The starting design is a 79-residue minibinder modelled against phosphopantetheine adenylyltransferase from Finegoldia magna.

Target sequence: MNKTKVLYPGSFDPITNGHMDIIERSAKIFEEVNVAVVKNIQKKSTFTLEQRVEMIEKACKHLSNVKIHQFEGLTVDFAKQIGCSTIIRGLRAVSDFESEMQMSLANKKLNDELETLFLVADGKYAFLSSSIVREIASYGADISELVPENIVEDIKQRFNDK

Starting binder: SAAKRLAELKAKFLKLPIRNPDIMEKLHDELVELTKAMEDLDKESKVKIMERVIDVLESEGIEAARKVILEEIEIVRSQ

Here is the predicted structure of the unmutated complex.
């Protein structure tokens, strides 16, 4: 039996139900799904790296074949480090497909044993992103159903300064 | 505030059980167009328009709300 380990990299600032759709579908297809939070030292995130990892751990605790990581540097190097031959990306209706393809080609040139697979997002998540979740939450509007239920309060707390 | 009402409207649209991406795209475009059309209105007028859209969405559903969005765009631009 061929074992397939896949890598799903992203900022997850925060994780959304659009991300969860991709993770859950990947967990049904592949033996192991490695969700990896990219540390970007040049960009200020809304949630700390630790907060993002903790929220993903909460969101994914029902999935026995999902592992959570954090890394800095090139995605292709991290994929090799953990023995993944496949990177998963979600493709939404609003995604810039040309940008995703250029990134995939660049990664392939750096490691020709690495494949990028795209999962087409469910239509109801076509316009759901971390940034729109942050926007809605910053104004105190209801983010339930946009993010996993068990992290709603974690997200709200970030914007509840008294 | 107008910004808070817009965030509420966006949240309600994102929660709709619409899986057809063409319908979701039309909704998104219509909301962007309404926001642009209202750009020069005072804050009270913007809030009233958004409250009307929210009220219709909750009481009559998405197709009625879309009609109101399009009507408001036309009214604002005819001025």
């Amino acid at each position: 039996m061929n074992k397939t380990k896949v890598l799903y990299p992203g900022s997850f600032d925060p994780i959304t139900n659009g991300h969860m759709d991709i993770i859950e579908r990947s967990a049904k297809i592949f033996e192991e799904v490695n969700v990896a939070v990219v540390k970007n030292i040049q960009k200020k995130s809304t949630f700390t790296l630790e907060q993002r990892v903790e929220m993903i751990e909460k969101a994914c605790k029902h999935l026995s074949n999902v592992k959570i990581h954090q890394f800095e540097g090139l995605t292709v190097d991290f994929a090799k480090q953990i023995g993944c031959s496949t990177i998963i990306r979600g493709l939404r209706a609003v995604s810039d497909f040309e940008s995703e393809m250029q990134m995939s080609l660049a990664n392939k040139k750096l490691n020709d044993e690495l494949e990028t697979l795209f999962l087409v997002a469910d239509g109801k998540y076509a316009f759901l992103s971390s940034s729109i979740v942050r926007e809605i939450a910053s104004y105190g509007a209801d983010i339930s159903e946009l993010v996993p239920e068990n992290i709603v309060e974690d997200i709200k707390q970030r914007f509840n300064d008294k | 505030s107008a910004a808070k009402r817009l965030a509420e409207l966006k949240a309600k649209f994102l929660k709709l059980p619409i899986r057809n991406p063409d319908i979701m795209e039309k909704l998104h475009d219509e909301l962007v167009e309404l926001t642009k059309a209202m750009e020069d209105l005072d804050k009270e007028s913007k809030v009233k328009i958004m409250e009307r859209v929210i009220d219709v969405l909750e009481s009559e559903g998405i197709e009625a709300a879309r009609k109101v969005i399009l009507e408001e765009i036309e009214i604002v631009r005819s001025q």

The binder's first helix makes most of the contacts. Its A3 and A7 rest on target Y139, A11 on I136, and L14 against F127, I132 and L146. Binder K10, K15 and R19 form salt bridges with target E135, D142 and D122, respectively. From the second helix, M24, E25 and H28 meet the target's loop residue F127. Nothing here is measured: every structure and every effect is a prediction.

## Step 1: positions 8 and 24

E to P at position 8, with M to I at position 24, is predicted to reduce affinity sharply. Binder E8 only grazes target A141 and M24 lies against F127, but the variant has no reliable placement. Proline may disrupt the first helix, or branched isoleucine may fit poorly where flexible methionine sits.

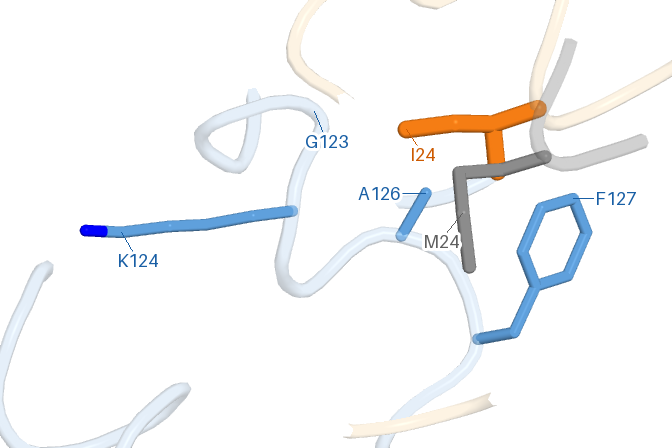
M24I near target G123, K124, A126 and F127, with the old side chain gray, the new one orange and target residues blue. Dashes in these pictures mark polar contacts in a single prediction; the description keeps to bonds found in a majority of the models.

## Step 2: positions 3 and 14

A to I at position 3, with L to I at position 14, comes out as strongly affinity-lowering in the model. The originals touch target Y139 and the F127/I132/L146 patch, respectively, and the variant cannot be docked with confidence. Both mutations put a branch next to the helix backbone, and either could spoil the fit.

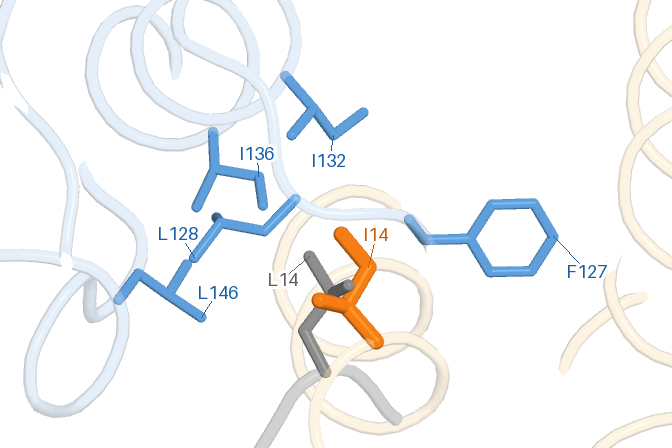
L14I among target F127, L128, I132, I136 and L146.

## Step 3: positions 3 and 11

Think of A to I at position 3, with A to N at position 11, as a large predicted downgrade. No dependable binding mode emerges. Asparagine brings a polar amide to where alanine meets hydrophobic target I136, a plausible mismatch, but the isoleucine could also be responsible.

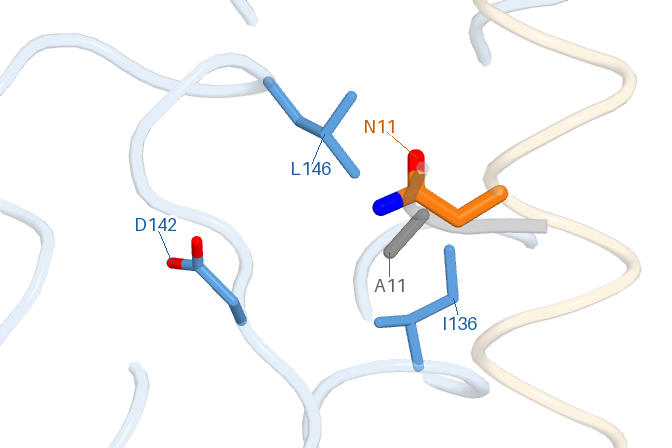
A11N beside target I136, D142 and L146.

## Step 4: position 8

E to D at position 8 is an affinity-neutral change in the model. Both side chains just brush target A141, so shortening this peripheral acid probably matters little. Binder K10 picks up a contact with target I136, but the starting sequence remains the best design so far.

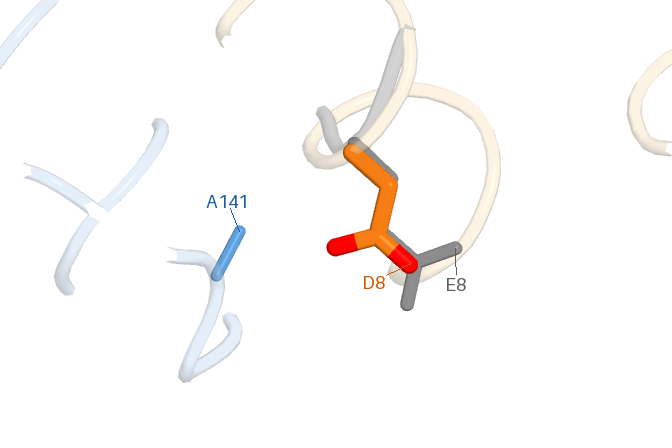
E8D near target A141.

## Step 5: position 11

A to L at position 11 is predicted to be strongly affinity-lowering. Alanine sits against target I136, whereas the leucine variant finds no convincing pose. With both a polar and a hydrophobic replacement faring badly, the likely issue is size: alanine may be what lets the helix lie close.

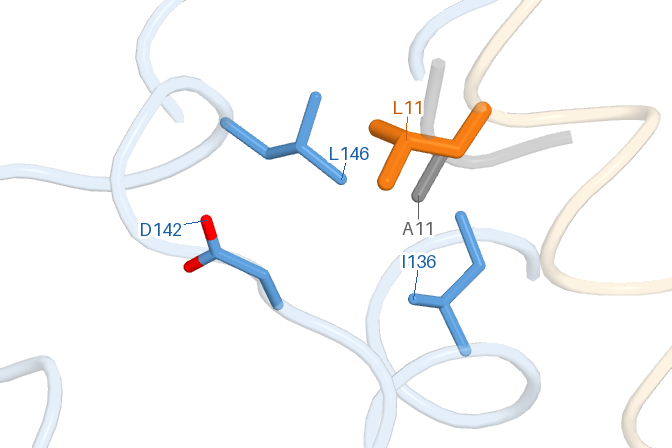
A11L beside target I136, D142 and L146.

## Step 6: position 19

Think of R to Y at position 19 as a large upgrade to predicted binding. Arginine forms a salt bridge with target D122 but also presses against the positively charged K124. Neutral tyrosine gives up both and lies against E145, so relief of charge repulsion may contribute.

Elsewhere, binder K10 gains packing against target E135 and I136, K15 gains a hydrogen bond to S144, and H28 leaves F127. Y19 is carried forward.

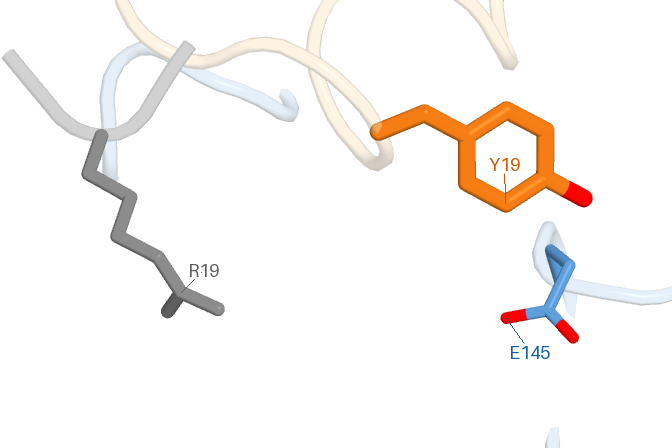
R19Y beside target E145, with the old binder laid onto the new pose.

## Step 7: positions 31 and 32

L to M at position 31, with V to D at position 32, greatly reduces computed affinity. In the best design so far, both binder residues touch target F127; the variant's placement is uncertain. A carboxylate is a poor partner for that nonpolar ring, although the methionine's share cannot be separated out.

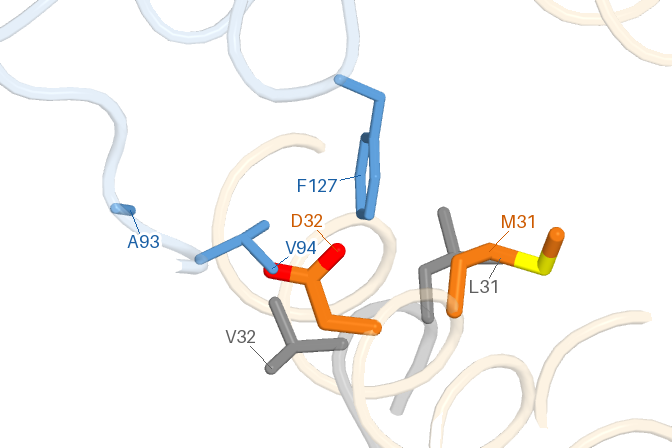
V32D and L31M near target A93, V94 and F127, with the variant laid onto the earlier design's pose.

## Step 8: positions 7 and 10

A to L at position 7, with K to L at position 10, is modelled as strongly affinity-lowering. No trustworthy complex results. Leucine may be too bulky where A7 meets target Y139, and it cannot replace K10's salt bridge to E135. Either could account for the loss.

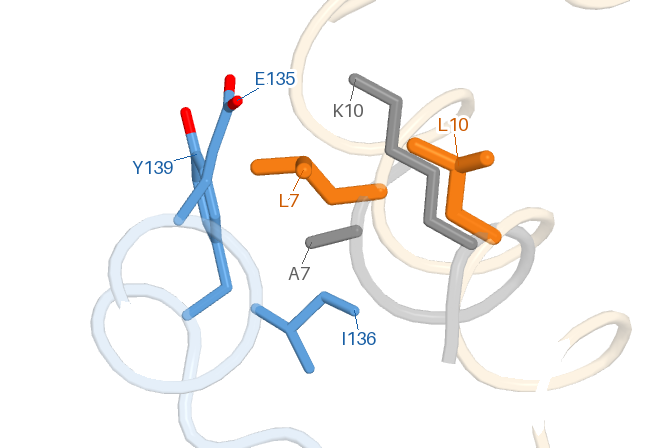
A7L and K10L opposite target E135, I136 and Y139.

## Step 9: positions 4 and 15

Think of K to R at position 4, with K to Y at position 15, as a major predicted downgrade. Binder R4 stays against target Y139 and adds a hydrogen bond to its backbone. Y15 bonds to the backbone of target D142, S144 and E145 and reaches L146, but the salt bridge to D142 is gone.

Binder F13 and M24 also lose target F127, and I18 loses E145. The new hydrogen bonds apparently do not repay these losses.

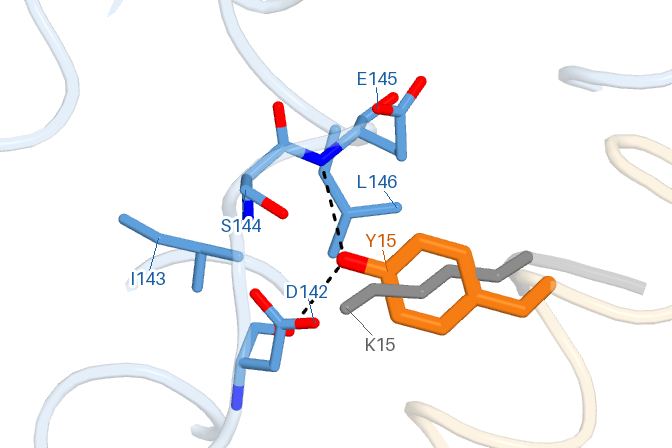
K15Y along the target stretch from D142 to L146.

## Step 10: position 13

F to V at position 13 cuts predicted affinity sharply. Phenylalanine touches target F127, while valine makes no lasting contact with the target. It is probably too short to reach, and it also favors helices less.

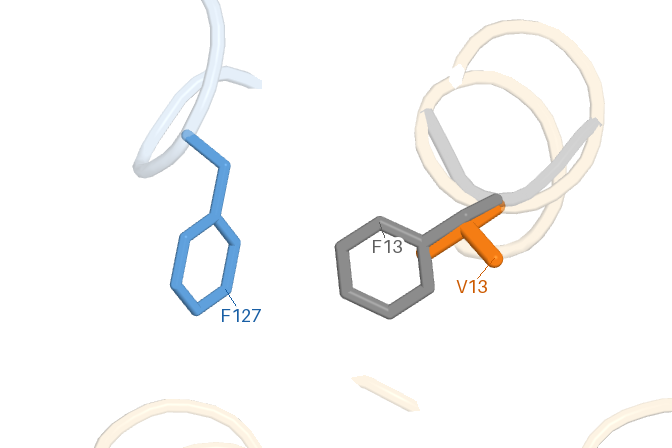
F13V near target F127.

## Step 11: position 17

P to L at position 17 is modelled as affinity-enhancing. Proline rests on target K124, whereas leucine meets F127, plausibly a better partner for a hydrophobic side chain. The gain comes even though binder L14 loses target I132 and K15 loses its packing and backbone hydrogen bond with D142. The best design so far now carries L17 and Y19.

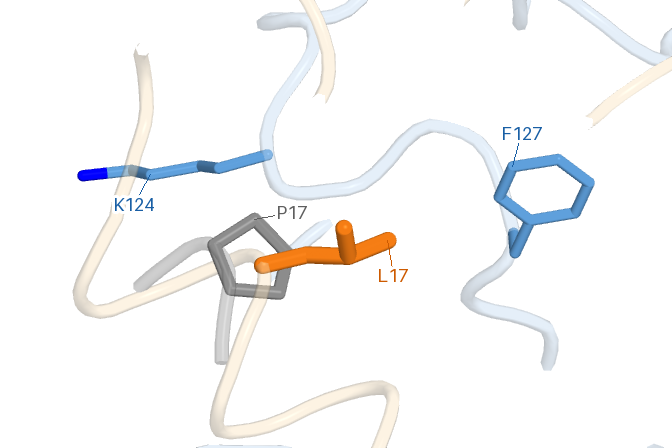
P17L near target K124 and F127.

## Step 12: position 14

Think of L to Y at position 14 as a large downgrade to computed binding. Leucine now sits against target F127, L128 and L146. Tyrosine keeps F127 but trades the others for I132 and I136, while binder V32 gains contact with F127. The larger, hydroxyl-bearing ring seems poorly matched to this hydrophobic patch.

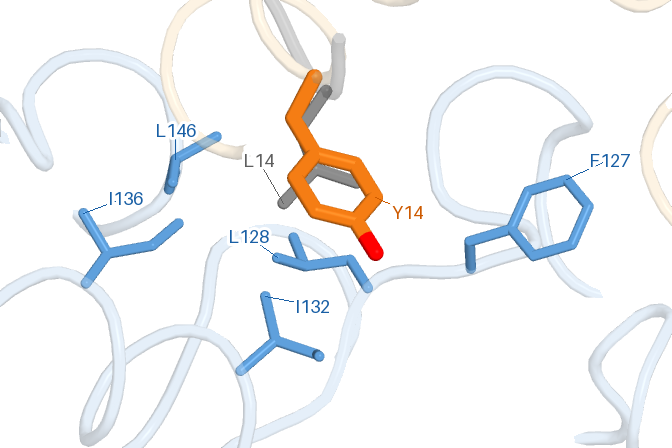
L14Y among target F127, L128, I132, I136 and L146.

## Step 13: position 6

L to H at position 6 reduces predicted affinity. Both residues only skim target E135, so the contacts do not explain the drop. Histidine may support the binder's own helix less well.

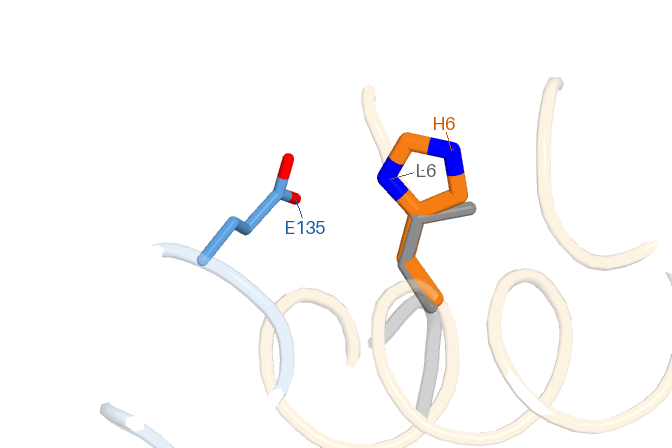
L6H near target E135.

## Step 14: position 26

K to H at position 26 comes out as affinity-preserving in the model. Neither side chain on the second helix holds a contact with the target, which fits the lack of effect. The mutation is not kept.

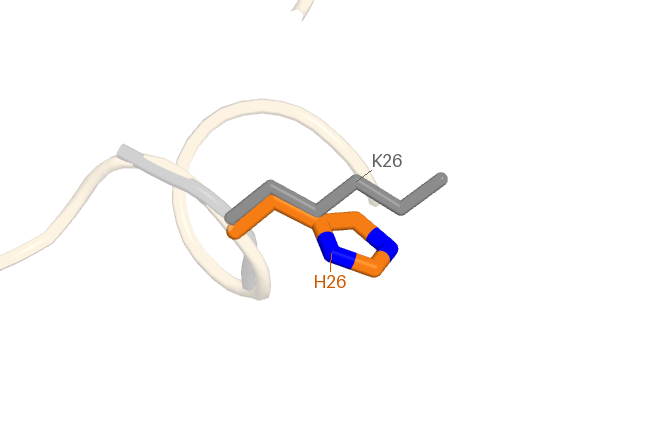
K26H, with no target residue close enough to be drawn.

## Step 15: position 22

Think of D to E at position 22 as neutral for predicted binding. The charge is unchanged and neither acid engages the target consistently. The best design so far keeps D22.

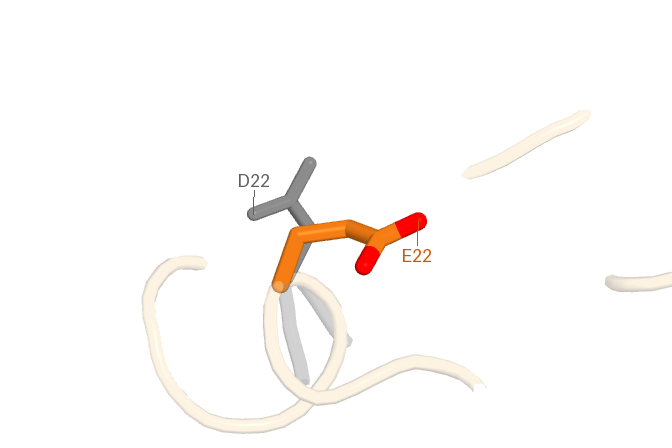
D22E, with no target residue near enough to appear.

## Step 16: positions 14 and 15

L to F at position 14, with K to V at position 15, greatly reduces modelled affinity. Phenylalanine keeps leucine's target partners and adds I132, and binder V32 gains F127. Valine touches target E145 but cannot make lysine's salt bridge to D142 or hydrogen bond to S144. Those missing polar links are a plausible cause, though the ring at position 14 may also fit poorly.

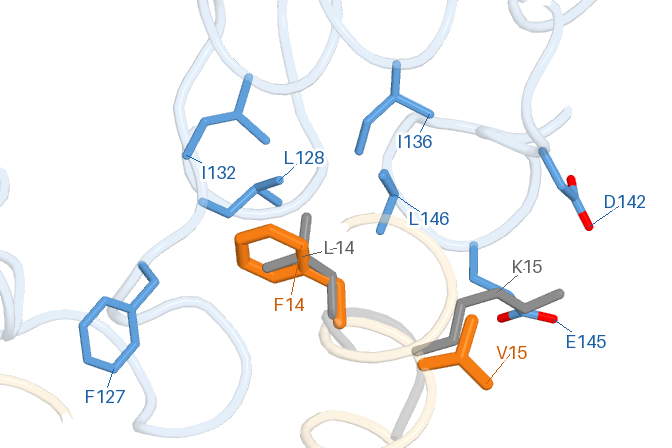
L14F and K15V near target F127, L128, I132, D142, E145 and L146.

## Step 17: position 13

F to L at position 13 is predicted to be affinity-lowering. Phenylalanine only grazes target F127 at this stage, and leucine has no persistent target contact. Together with valine, this suggests a need for the ring's size, though so light a contact may not be the whole explanation.

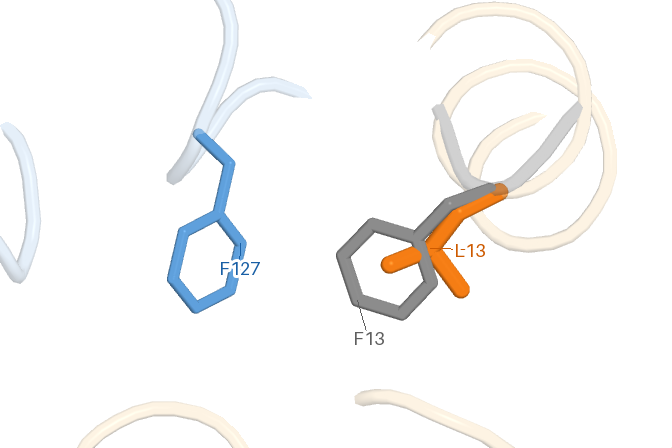
F13L near target F127.

## Step 18: positions 28 and 40

Think of H to G at position 28, with D to G at position 40, as a predicted upgrade. Histidine's contact with target A93 disappears, and binder V32 takes it up. Position 40, in a loop, stays clear of the target in both forms. Removing histidine may let the second helix settle differently, but neither mutation is tested alone. Both are kept.

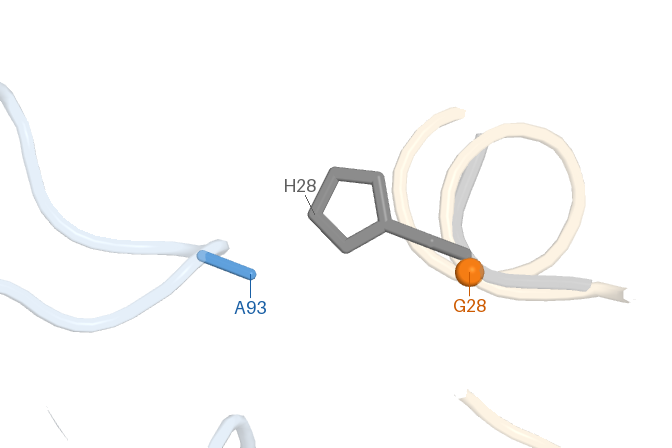
H28G near target A93.

## The final design

The best design overall carries L17, Y19, G28 and G40. It is predicted to bind far better than the start, with a confidently modelled interface.

Final binder: SAAKRLAELKAKFLKLLIYNPDIMEKLGDELVELTKAMEGLDKESKVKIMERVIDVLESEGIEAARKVILEEIEIVRSQ

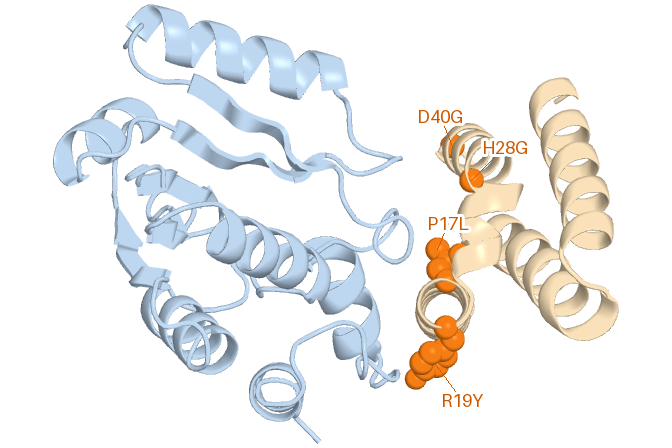
The final complex, with the target pale blue, the binder pale orange and side chains that differ from the start as orange spheres.

## What this target wants

The predictions favor a helix lying close against target I136 and Y139, with small residues facing them. The evidence is clearest for alanine at binder position 11; positions 3 and 7 were only enlarged alongside other mutations.

They also favor hydrophobic cover for target F127, supplied by binder F13, L14, L17, M24, L31 and T35. Position 13 does best with phenylalanine, and positions 14 and 17 with leucine. Nearby, binder V32 meets target A93, and I18 meets Y125 and E145.

Among the polar contacts, the favored designs keep binder K10 paired with target E135 and K15 with D142 and S144, although neither lysine was replaced alone. At position 19, tyrosine against target E145 is strongly preferred to arginine beside K124.

The models argue against added bulk at position 11, smaller side chains at 13, tyrosine at 14 and histidine at 6. Paired mutations also suggest caution with proline inside the first helix and an acid facing target F127. The swaps tried at binder positions 8 (to aspartate), 22 and 26 make little predicted difference.